# An antibody Fv against a sigma-70 region 4 domain

The target was an RNA polymerase sigma factor 70 region 4 type 2 domain-containing protein from Acidobacteriota, and the sequence used may be just one domain of it. The site was mostly helical, with a hydrophobic patch bordered by charged side chains.

Target sequence: MDRLEKVALLKKGLSRLSPELREAVILRDIEELSYQEIGNILRIPDGTVKSRINRGRVELAKYLQKYRPFTHGFSA

Starting Fv: VH: EVQLVQSGAEVKKPGESLKISCKGSGYNIAESYVGWVRQMPGEGLEWLGIIHADYSLIKYSPSFQGQVTISVDKSINTAYLHWSSLKASDTAMYFCARYPGFRKKEKKGEKEKYPWGQGTLVTVSS VL: EIQMTQSPSTLSASVGDRVTITCRASQSFSKLLAWYQQKPGKAPKLLIYKASILQSGVPSRFSASGSGTEFTLTISGLQPDDFATYYCQQNGAFPSAFGQGTKVEIK

In silico complex, binder last:
Amino acid sequence: MDRLEKVALLKKGLSRLSPELREAVILRDIEELSYQEIGNILRIPDGTVKSRINRGRVELAKYLQKYRPFTHGFSA
Amino acid sequence: EVQLVQSGAEVKKPGESLKISCKGSGYNIAESYVGWVRQMPGEGLEWLGIIHADYSLIKYSPSFQGQVTISVDKSINTAYLHWSSLKASDTAMYFCARYPGFRKKEKKGEKEKYPWGQGTLVTVSS
Amino acid sequence: EIQMTQSPSTLSASVGDRVTITCRASQSFSKLLAWYQQKPGKAPKLLIYKASILQSGVPSRFSASGSGTEFTLTISGLQPDDFATYYCQQNGAFPSAFGQGTKVEIK
Repeated sequence: MDRLEKVALLKKGLSRLSPELREAVILRDIEELSYQEIGNILRIPDGTVKSRINRGRVELAKYLQKYRPFTHGFSA
Repeated sequence: EVQLVQSGAEVKKPGESLKISCKGSGYNIAESYVGWVRQMPGEGLEWLGIIHADYSLIKYSPSFQGQVTISVDKSINTAYLHWSSLKASDTAMYFCARYPGFRKKEKKGEKEKYPWGQGTLVTVSS
Repeated sequence: EIQMTQSPSTLSASVGDRVTITCRASQSFSKLLAWYQQKPGKAPKLLIYKASILQSGVPSRFSASGSGTEFTLTISGLQPDDFATYYCQQNGAFPSAFGQGTKVEIK
């Protein structure tokens, strides 16, 4: 699986998350913001930020695991 | 050249809908944040919302939630602002703009450009 | 939401002057602040983003700084092309917000 296919699969996985989980994962893992910064942007408590990021990552991993031949190399 | 080109001026009646296009050239609009802003005659700038099509991230101003929809058609590299039921007080210049995103990391010699569209004048007269 | 208040609302200045425009936030946010220049009948033009980063093609006489609740835009050696209205915008919290604008006029 090349980089373009991996990126396309990631974008698809993100679109399957609920809006709240999606935006938290994007701001944390793509925009590289701290939990506090994310809480300020979304106007939610830090504990809620952490919970949404954790749940979002779990749901994204479940989706990507269904495509193990295409996600080979993501585990690092 | 990175550009945003908007659809032409419109004259509307109260209750009609509005759909403004914002076509990107020189870059893939879906890979960036696109914001929408309006400016009523003689007044300042009002933020309407933002979209990142690739991330499926959309946020609206609470003042306009339920009245406005922002979307992107990736196949023609175009963002849209749709206003469902216009009022005379919606008379304004409407702009789209490319935003740099939320990362705080400094990008020295940043070669990305963050243009605004030229604006679309919408006149809503009763 | 975070409200942005610019000062002054209007500023009279001469070519060659150093001018400073201040933007104050109702509460602290990250340095995701932008400055724009707008001339009558034209779209705004990005000058500075993330509080201090100069957009490509913008003259070095424009500079900006700030953090927390107070941000400044400085024009060192005002030129005829600089007479315009200037806006700040915070992107550090949803919803985003603009200051009310500062008009820089010829003295």

Numbering runs sequentially along each chain rather than following an antibody scheme. All structures, and all calls on whether binding rose, fell or held, came from computation rather than experiment.

In the starting model, VH Tyr55, Leu57 and Phe102 and VL Phe94 covered target Ile26, Leu27, Ile30, Ile41 and Leu42. VH Asp54, Lys59, Arg103 and Lys104 formed salt bridges with target Lys11, Glu23, Glu32 and Glu37, respectively. VH Tyr33 hydrogen-bonded to target Glu31, and VH Ser56 lay against target Arg22. Each trial was compared with the working design, meaning the best one up to that point.

## The charged rim

Trial 1, VH R103Y, was predicted to diminish binding. The arginine had made a salt bridge with target Glu32 and a backbone hydrogen bond with target Glu31. Tyrosine still lay against Glu31 but made neither bond, and VH Tyr33 also lost its packing there. A neutral ring was probably a poor substitute for a positive charge beside two glutamates.

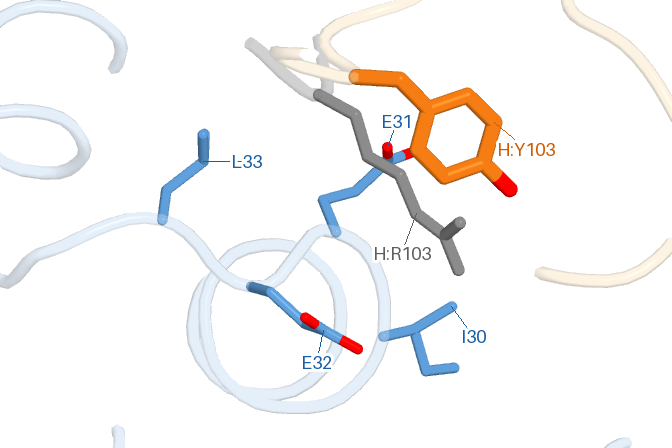
VH R103Y beside target Glu31 and Glu32, with the old side chain gray, the new one orange and target residues blue. Each close-up shows one of several predicted models, with close polar atoms joined by dashes; the text follows the consensus of the predictions, so the two can differ.

Trial 2 made VH Y33F, which left predicted binding about the same. Without the hydroxyl, the ring lost its hydrogen bond to target Glu31 and only grazed that residue. VH Tyr55 picked up a hydrogen bond to Glu31, possibly compensating, while VH Leu57 slipped off target Ile26. The working design kept Tyr33.

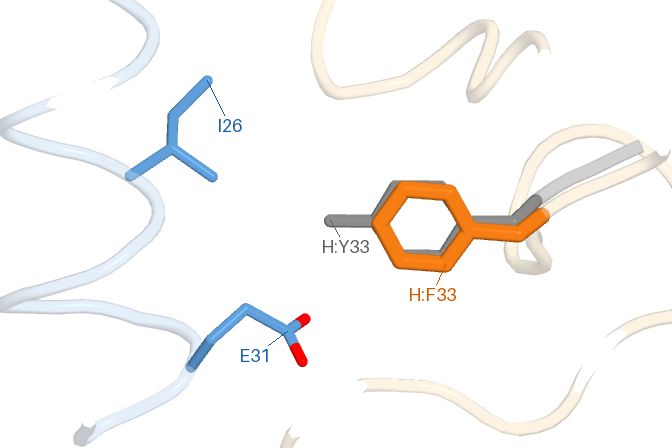
VH Y33F with target Ile26 and Glu31.

In trial 3, VH D54E and VL A93L together were predicted to diminish binding. Glutamate kept the aspartate's packing and salt bridge with target Lys11. The leucine rested against target Asn40, where alanine had lightly brushed Asn40, Ile41 and Arg43. No major contact disappeared, so the contacts did not explain the decline.

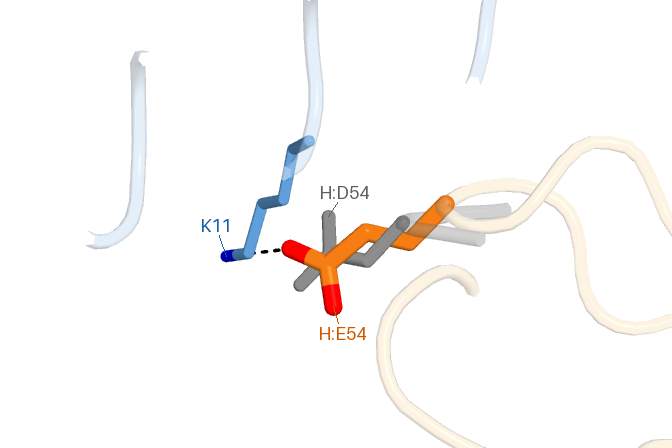
VH D54E with target Lys11.

## The hydrophobic patch and CDR-L3

Trial 4 combined VH Y55D with VL F94D, and predicted binding diminished sharply. VH Tyr55 had covered target Ile26 and Ile30. VL Phe94 had covered target Ile41 and Leu42, with a backbone-to-backbone hydrogen bond to Ile41. The variant could not be placed reliably on the target. Burying carboxylates against aliphatic side chains is costly, a plausible cause, though the two substitutions could not be separated.

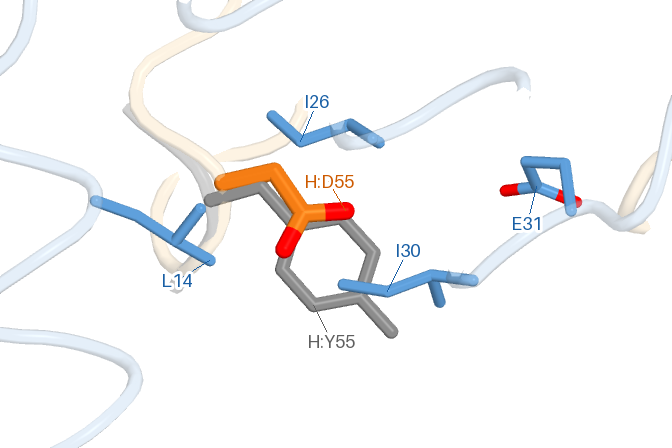
VH Y55D overlaid on the working design's pose, near target Leu14, Ile26, Ile30 and Glu31.

VL G92Y, in trial 5, was predicted to diminish binding greatly. The glycine had only skimmed target Asn40 and Ile41, yet with tyrosine there the model found no dependable binding arrangement. There may have been no room for a ring, or CDR-L3 may have needed a backbone shape that glycine adopts easily.

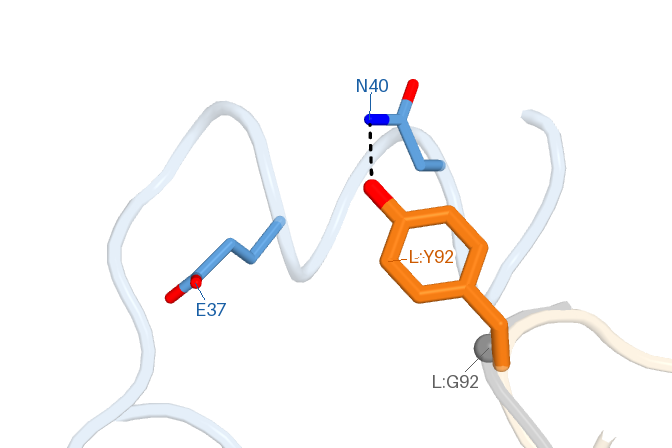
VL G92Y near target Glu37 and Asn40.

Trial 6 paired VH L57A with VL A93S and was predicted to diminish binding. VH Leu57 had nestled against target Glu23 and Ile26, whereas alanine hardly reached Ile26. The serine added a hydrogen bond to the backbone of target Asn40. Lost packing may have outweighed that bond, but neither substitution was tested alone.

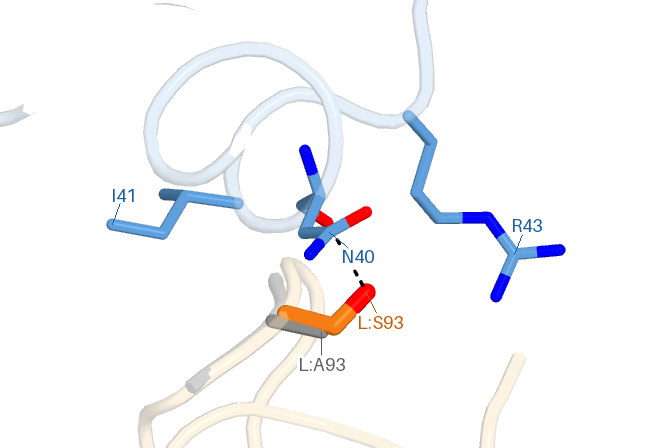
VL A93S with target Asn40, Ile41 and Arg43.

With VH F102I and VL L32V in trial 7, predicted binding diminished steeply. VH Phe102 had spanned target Leu27, Glu31 and Ile41, and isoleucine reached only the first two. The valine also gave up VL Leu32's faint contact with Ile41. Both side chains had withdrawn from the same hydrophobic residue, which suggested that covering it mattered.

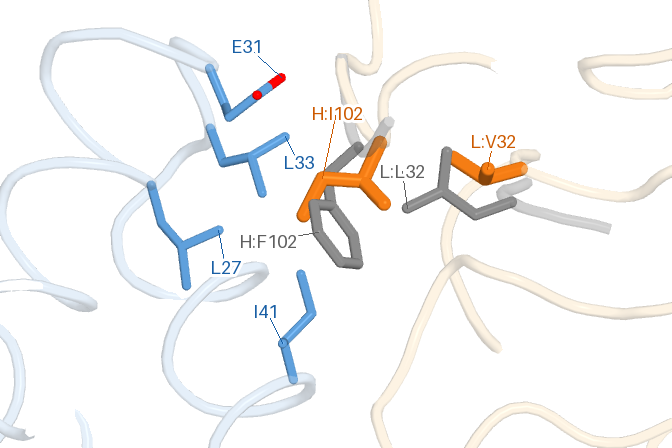
VH F102I and VL L32V with target Leu27, Glu31, Leu33 and Ile41.

## In and around CDR-H3

Trial 8, VH Y99E, was predicted to boost binding. Neither tyrosine nor glutamate made a persistent contact with the target, so the contacts offered no explanation. The position lay at the base of CDR-H3, and an effect on the conformation of that lysine-rich loop was one possibility. Glu99 entered the working design.

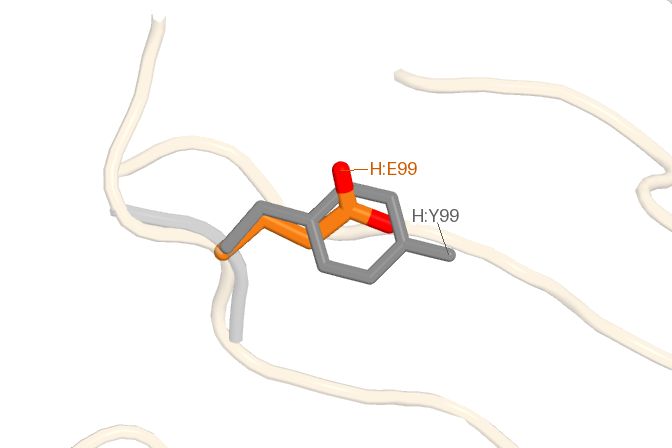
VH Y99E, with no target residue near enough to be drawn.

Trial 9 introduced VH F102W and VH E106L, a pair predicted to boost binding. In the updated working design, VH Phe102 lay against only target Leu27 and Glu31. Tryptophan kept both, extended to target Leu33 and Ile41, and added a backbone hydrogen bond with Glu31. VH position 106 had no lasting target contact before or after. The larger ring was the more visible explanation, though an indirect contribution from Leu106 remained possible. Both were carried forward.

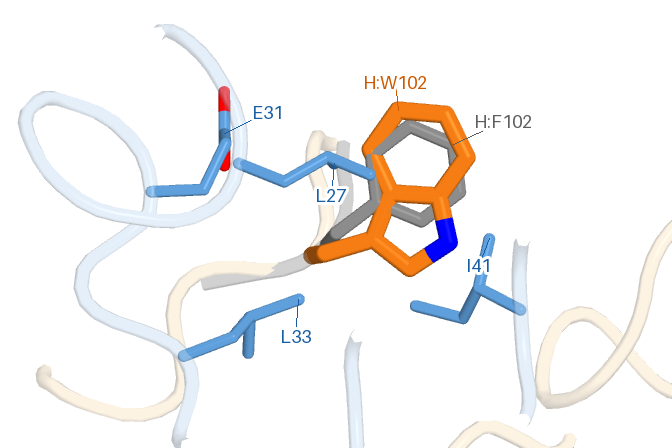
VH F102W with target Leu27, Glu31, Leu33 and Ile41.

In trial 10, VH W102F with VL N91Y was predicted to diminish binding. Phenylalanine held target Leu27 and Ile41 but lost Leu33 and both interactions with Glu31. VL Tyr91 lacked even the asparagine's light touch on Ile41. VH Lys104 gained packing against target Glu37, while VH Tyr33 and Leu57 lost theirs against target Glu31 and Ile26, respectively. This fitted a preference for tryptophan, although the VL substitution could have contributed.

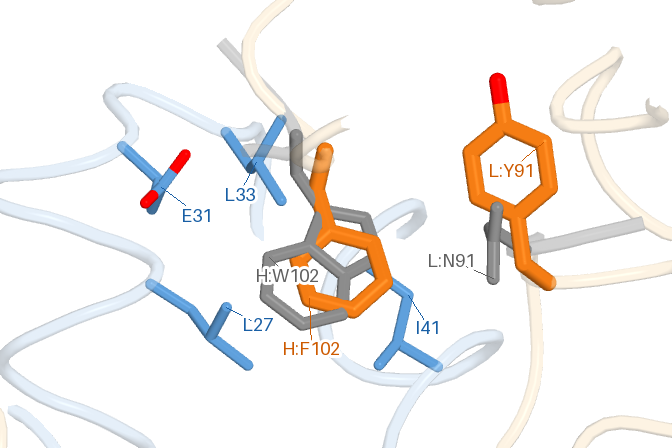
VH W102F and VL N91Y with target Leu27, Glu31, Leu33 and Ile41.

## CDR-H2 and the neighboring loops

Trial 11 brought together VH K59Y and VL A93S, and predicted binding diminished. The lysine's salt bridge to target Glu23 became a tyrosine hydrogen bond, and the serine again bonded to the backbone of target Asn40. VH Tyr55 gained a backbone hydrogen bond with target Arg22, while VH Ser56 lost contact with target Ser15. Losing the charge pair was a plausible cause, but A93S, also present in trial 6, could not be cleared.

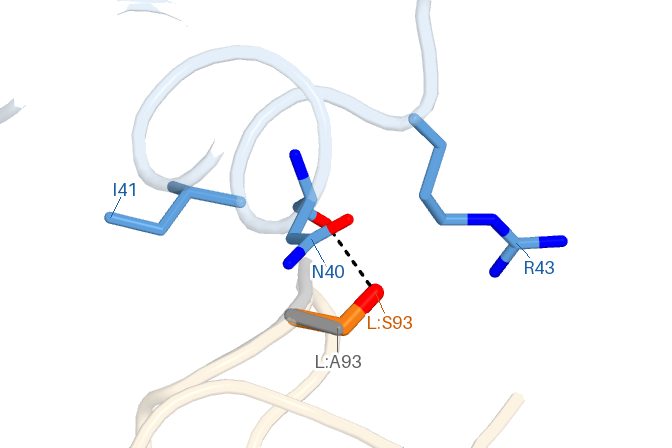
VL A93S beside target Asn40, Ile41 and Arg43.

For trial 12, VH Y33L plus VH Y55D, the prediction was greatly diminished binding. The tyrosines had engaged target Glu31 and the Ile26/Ile30 surface, respectively, and without them no trustworthy complex emerged. Y55D was shared with trial 4, which strengthened the suspicion that this surface disfavored a carboxylate without isolating the effect.

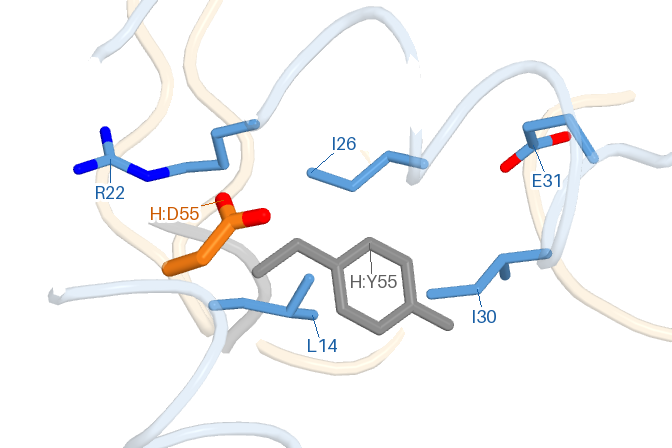
VH Y55D superimposed on the working design's pose, near target Arg22, Ile26, Ile30 and Glu31.

VH L57I, in trial 13, was predicted to diminish binding sharply. Isoleucine kept the leucine's contact with target Ile26 but not with Glu23. VH Trp102 lost both interactions with target Glu31, and VH Ser56 left target Ser15. New contacts from VH Tyr55 to target Arg22 and VH Lys104 to target Glu37 did not make up for this. Branching next to the backbone may have shifted how the Fv sat, showing how much shape can matter between two isomers.

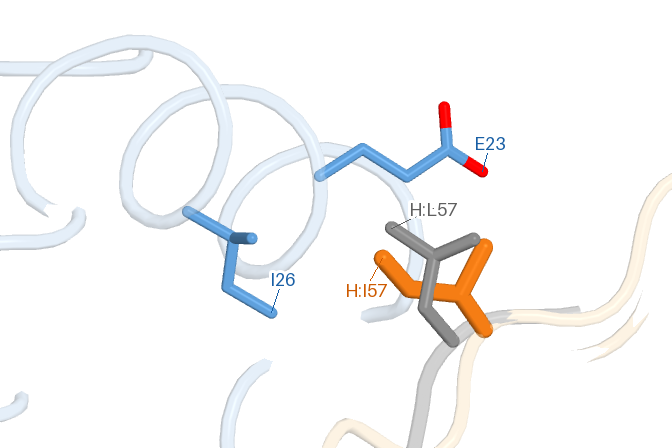
VH L57I with target Glu23 and Ile26.

Trial 14, VH Y33R, was predicted to diminish binding. Arginine could in principle have paired with target Glu31, but it made no stable target contact, forfeiting the tyrosine's hydrogen bond and packing. VH Tyr55 again bonded to Glu31. However, VH Trp102 lost its backbone hydrogen bond to that residue, VH Leu57 left target Ile26, and the salt bridge from VH Lys104 to target Glu37 broke. Since phenylalanine had been tolerated, the ring seemed more important here than hydrogen bonding.

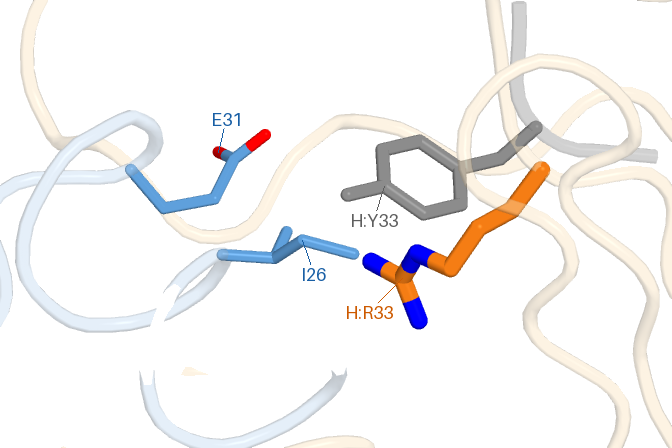
VH Y33R near target Ile26 and Glu31.

In trial 15, VH D54G and VH G101R were predicted to diminish binding substantially. Glycine gave up the aspartate's salt bridge and most of its contact with target Lys11, although VH Glu31 formed a replacement bridge. VH Gly101 had sat just within reach of target Glu31, but arginine found no steady partner. VH Tyr33 lost its packing and VH Trp102 its hydrogen bond with target Glu31, and VH Arg103 lost its bridge to target Glu32. The arginine may have distorted CDR-H3, though either substitution could have been responsible.

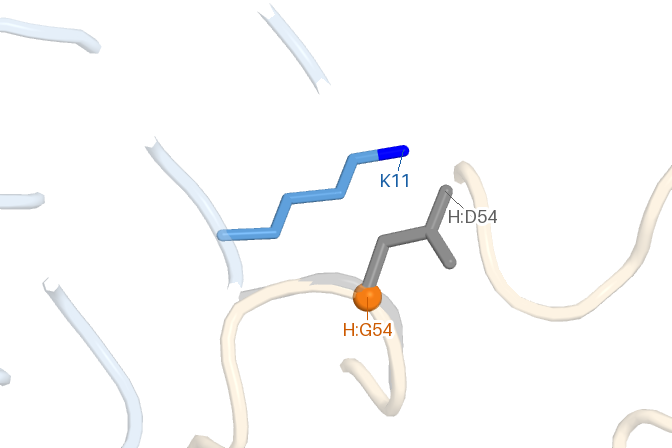
VH D54G with target Lys11.

Trial 16 made VH K59R and VL N91S, and predicted binding was essentially unchanged. Arginine preserved the salt bridge to target Glu23, and serine brushed target Ile41 as asparagine had. Either positive side chain appeared to serve at VH position 59. Neither substitution was adopted.

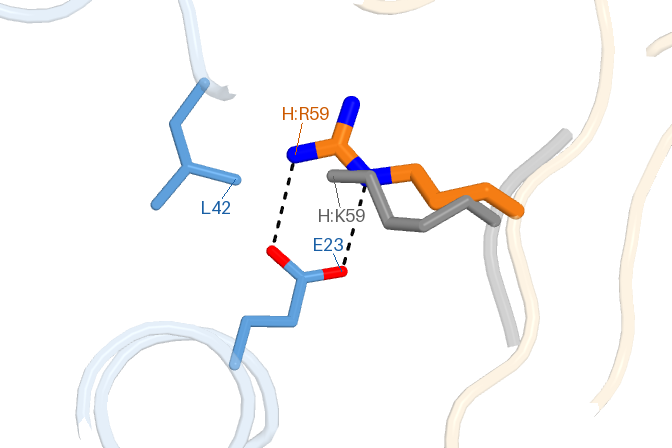
VH K59R with target Glu23 and Leu42.

VH L57Y and VH K59F, in trial 17, were predicted to diminish binding by a wide margin. Tyrosine kept the leucine's contacts with target Glu23 and Ile26 and added a hydrogen bond to Glu23, while VL Phe94 gained a backbone hydrogen bond with target Arg43. Phenylalanine, however, scarcely met Glu23, and the salt bridge was gone. As in trial 11, neutral hydrogen bonds apparently could not replace the charge pair, though crowding between the two new rings was also possible.

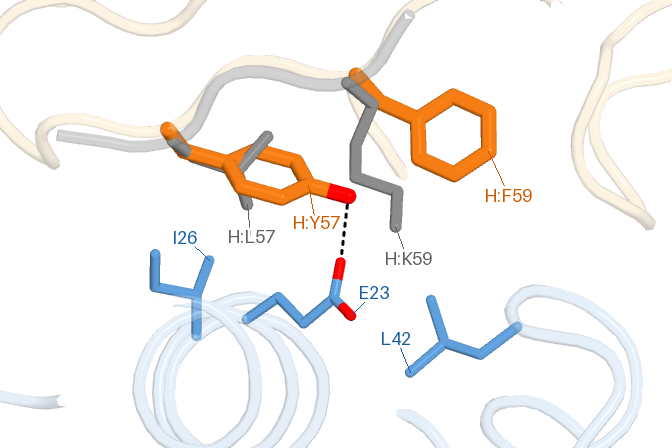
VH L57Y and VH K59F with target Glu23, Ile26 and Leu42.

Trial 18 combined VH L57F with VH R103K and was predicted to boost binding. Phenylalanine lay against target Glu23 and Ile26, as leucine had, with VH Lys59 still in place. Lys103 kept all of the arginine's interactions with target Glu31 and Glu32 and added packing against Glu32. Either substitution might have improved the fit, and both were kept.

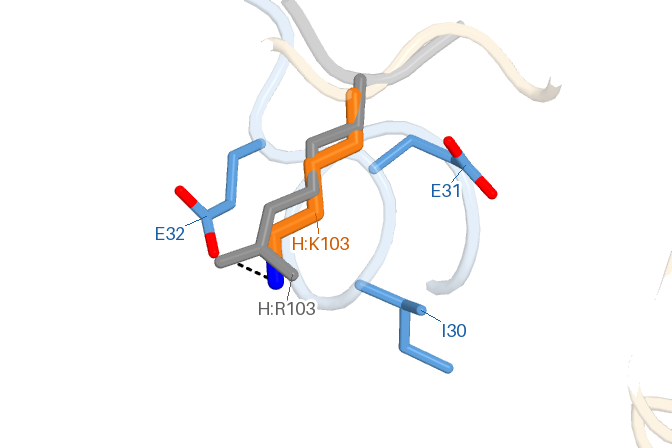
VH R103K with target Ile30, Glu31 and Glu32.

## What this target wants from a binder

The best design came from trial 18 and carried VH L57F, Y99E, F102W, R103K and E106L, with VL unchanged. Its interface was modelled with confidence, and it was predicted to bind far better than the starting Fv.

Final Fv: VH: EVQLVQSGAEVKKPGESLKISCKGSGYNIAESYVGWVRQMPGEGLEWLGIIHADYSFIKYSPSFQGQVTISVDKSINTAYLHWSSLKASDTAMYFCAREPGWKKKLKKGEKEKYPWGQGTLVTVSS VL: EIQMTQSPSTLSASVGDRVTITCRASQSFSKLLAWYQQKPGKAPKLLIYKASILQSGVPSRFSASGSGTEFTLTISGLQPDDFATYYCQQNGAFPSAFGQGTKVEIK

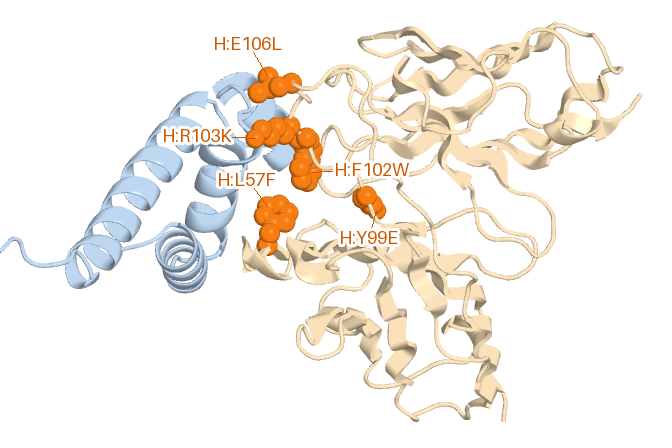
The whole final complex, with the target pale blue, the Fv pale orange and side chains that differ from the start as orange spheres.

The predictions favored aromatic side chains over the hydrophobic patch. VH Trp102 spanned target Leu27, Glu31, Leu33 and Ile41, and VH Tyr55 covered target Leu14, Ile26 and Ile30. VL Phe94 held target Ile41 and Leu42. VH position 57 did best with phenylalanine or leucine reaching both target Glu23 and Ile26, and VH position 33 accepted tyrosine or phenylalanine beside target Glu31.

Around the rim, they favored complementary charges: aspartate at VH 54 for target Lys11, lysine or arginine at VH 59 for target Glu23, and a positive side chain at VH 103 for target Glu32. VH Ser56 and VL Gln27 added hydrogen bonds with target Arg22 and Arg43, respectively, but were never varied. Glutamate at VH 99 was favored without touching the target.

The predictions argued against isoleucine at VH 57, arginine at VH 33, tyrosine at VH 103 and tyrosine in place of VL Gly92. With less certainty, because the substitutions came in pairs, they also disfavored carboxylates on the hydrophobic patch, smaller side chains at VH 102, arginine in place of VH Gly101 and trading a salt bridge for a neutral hydrogen bond.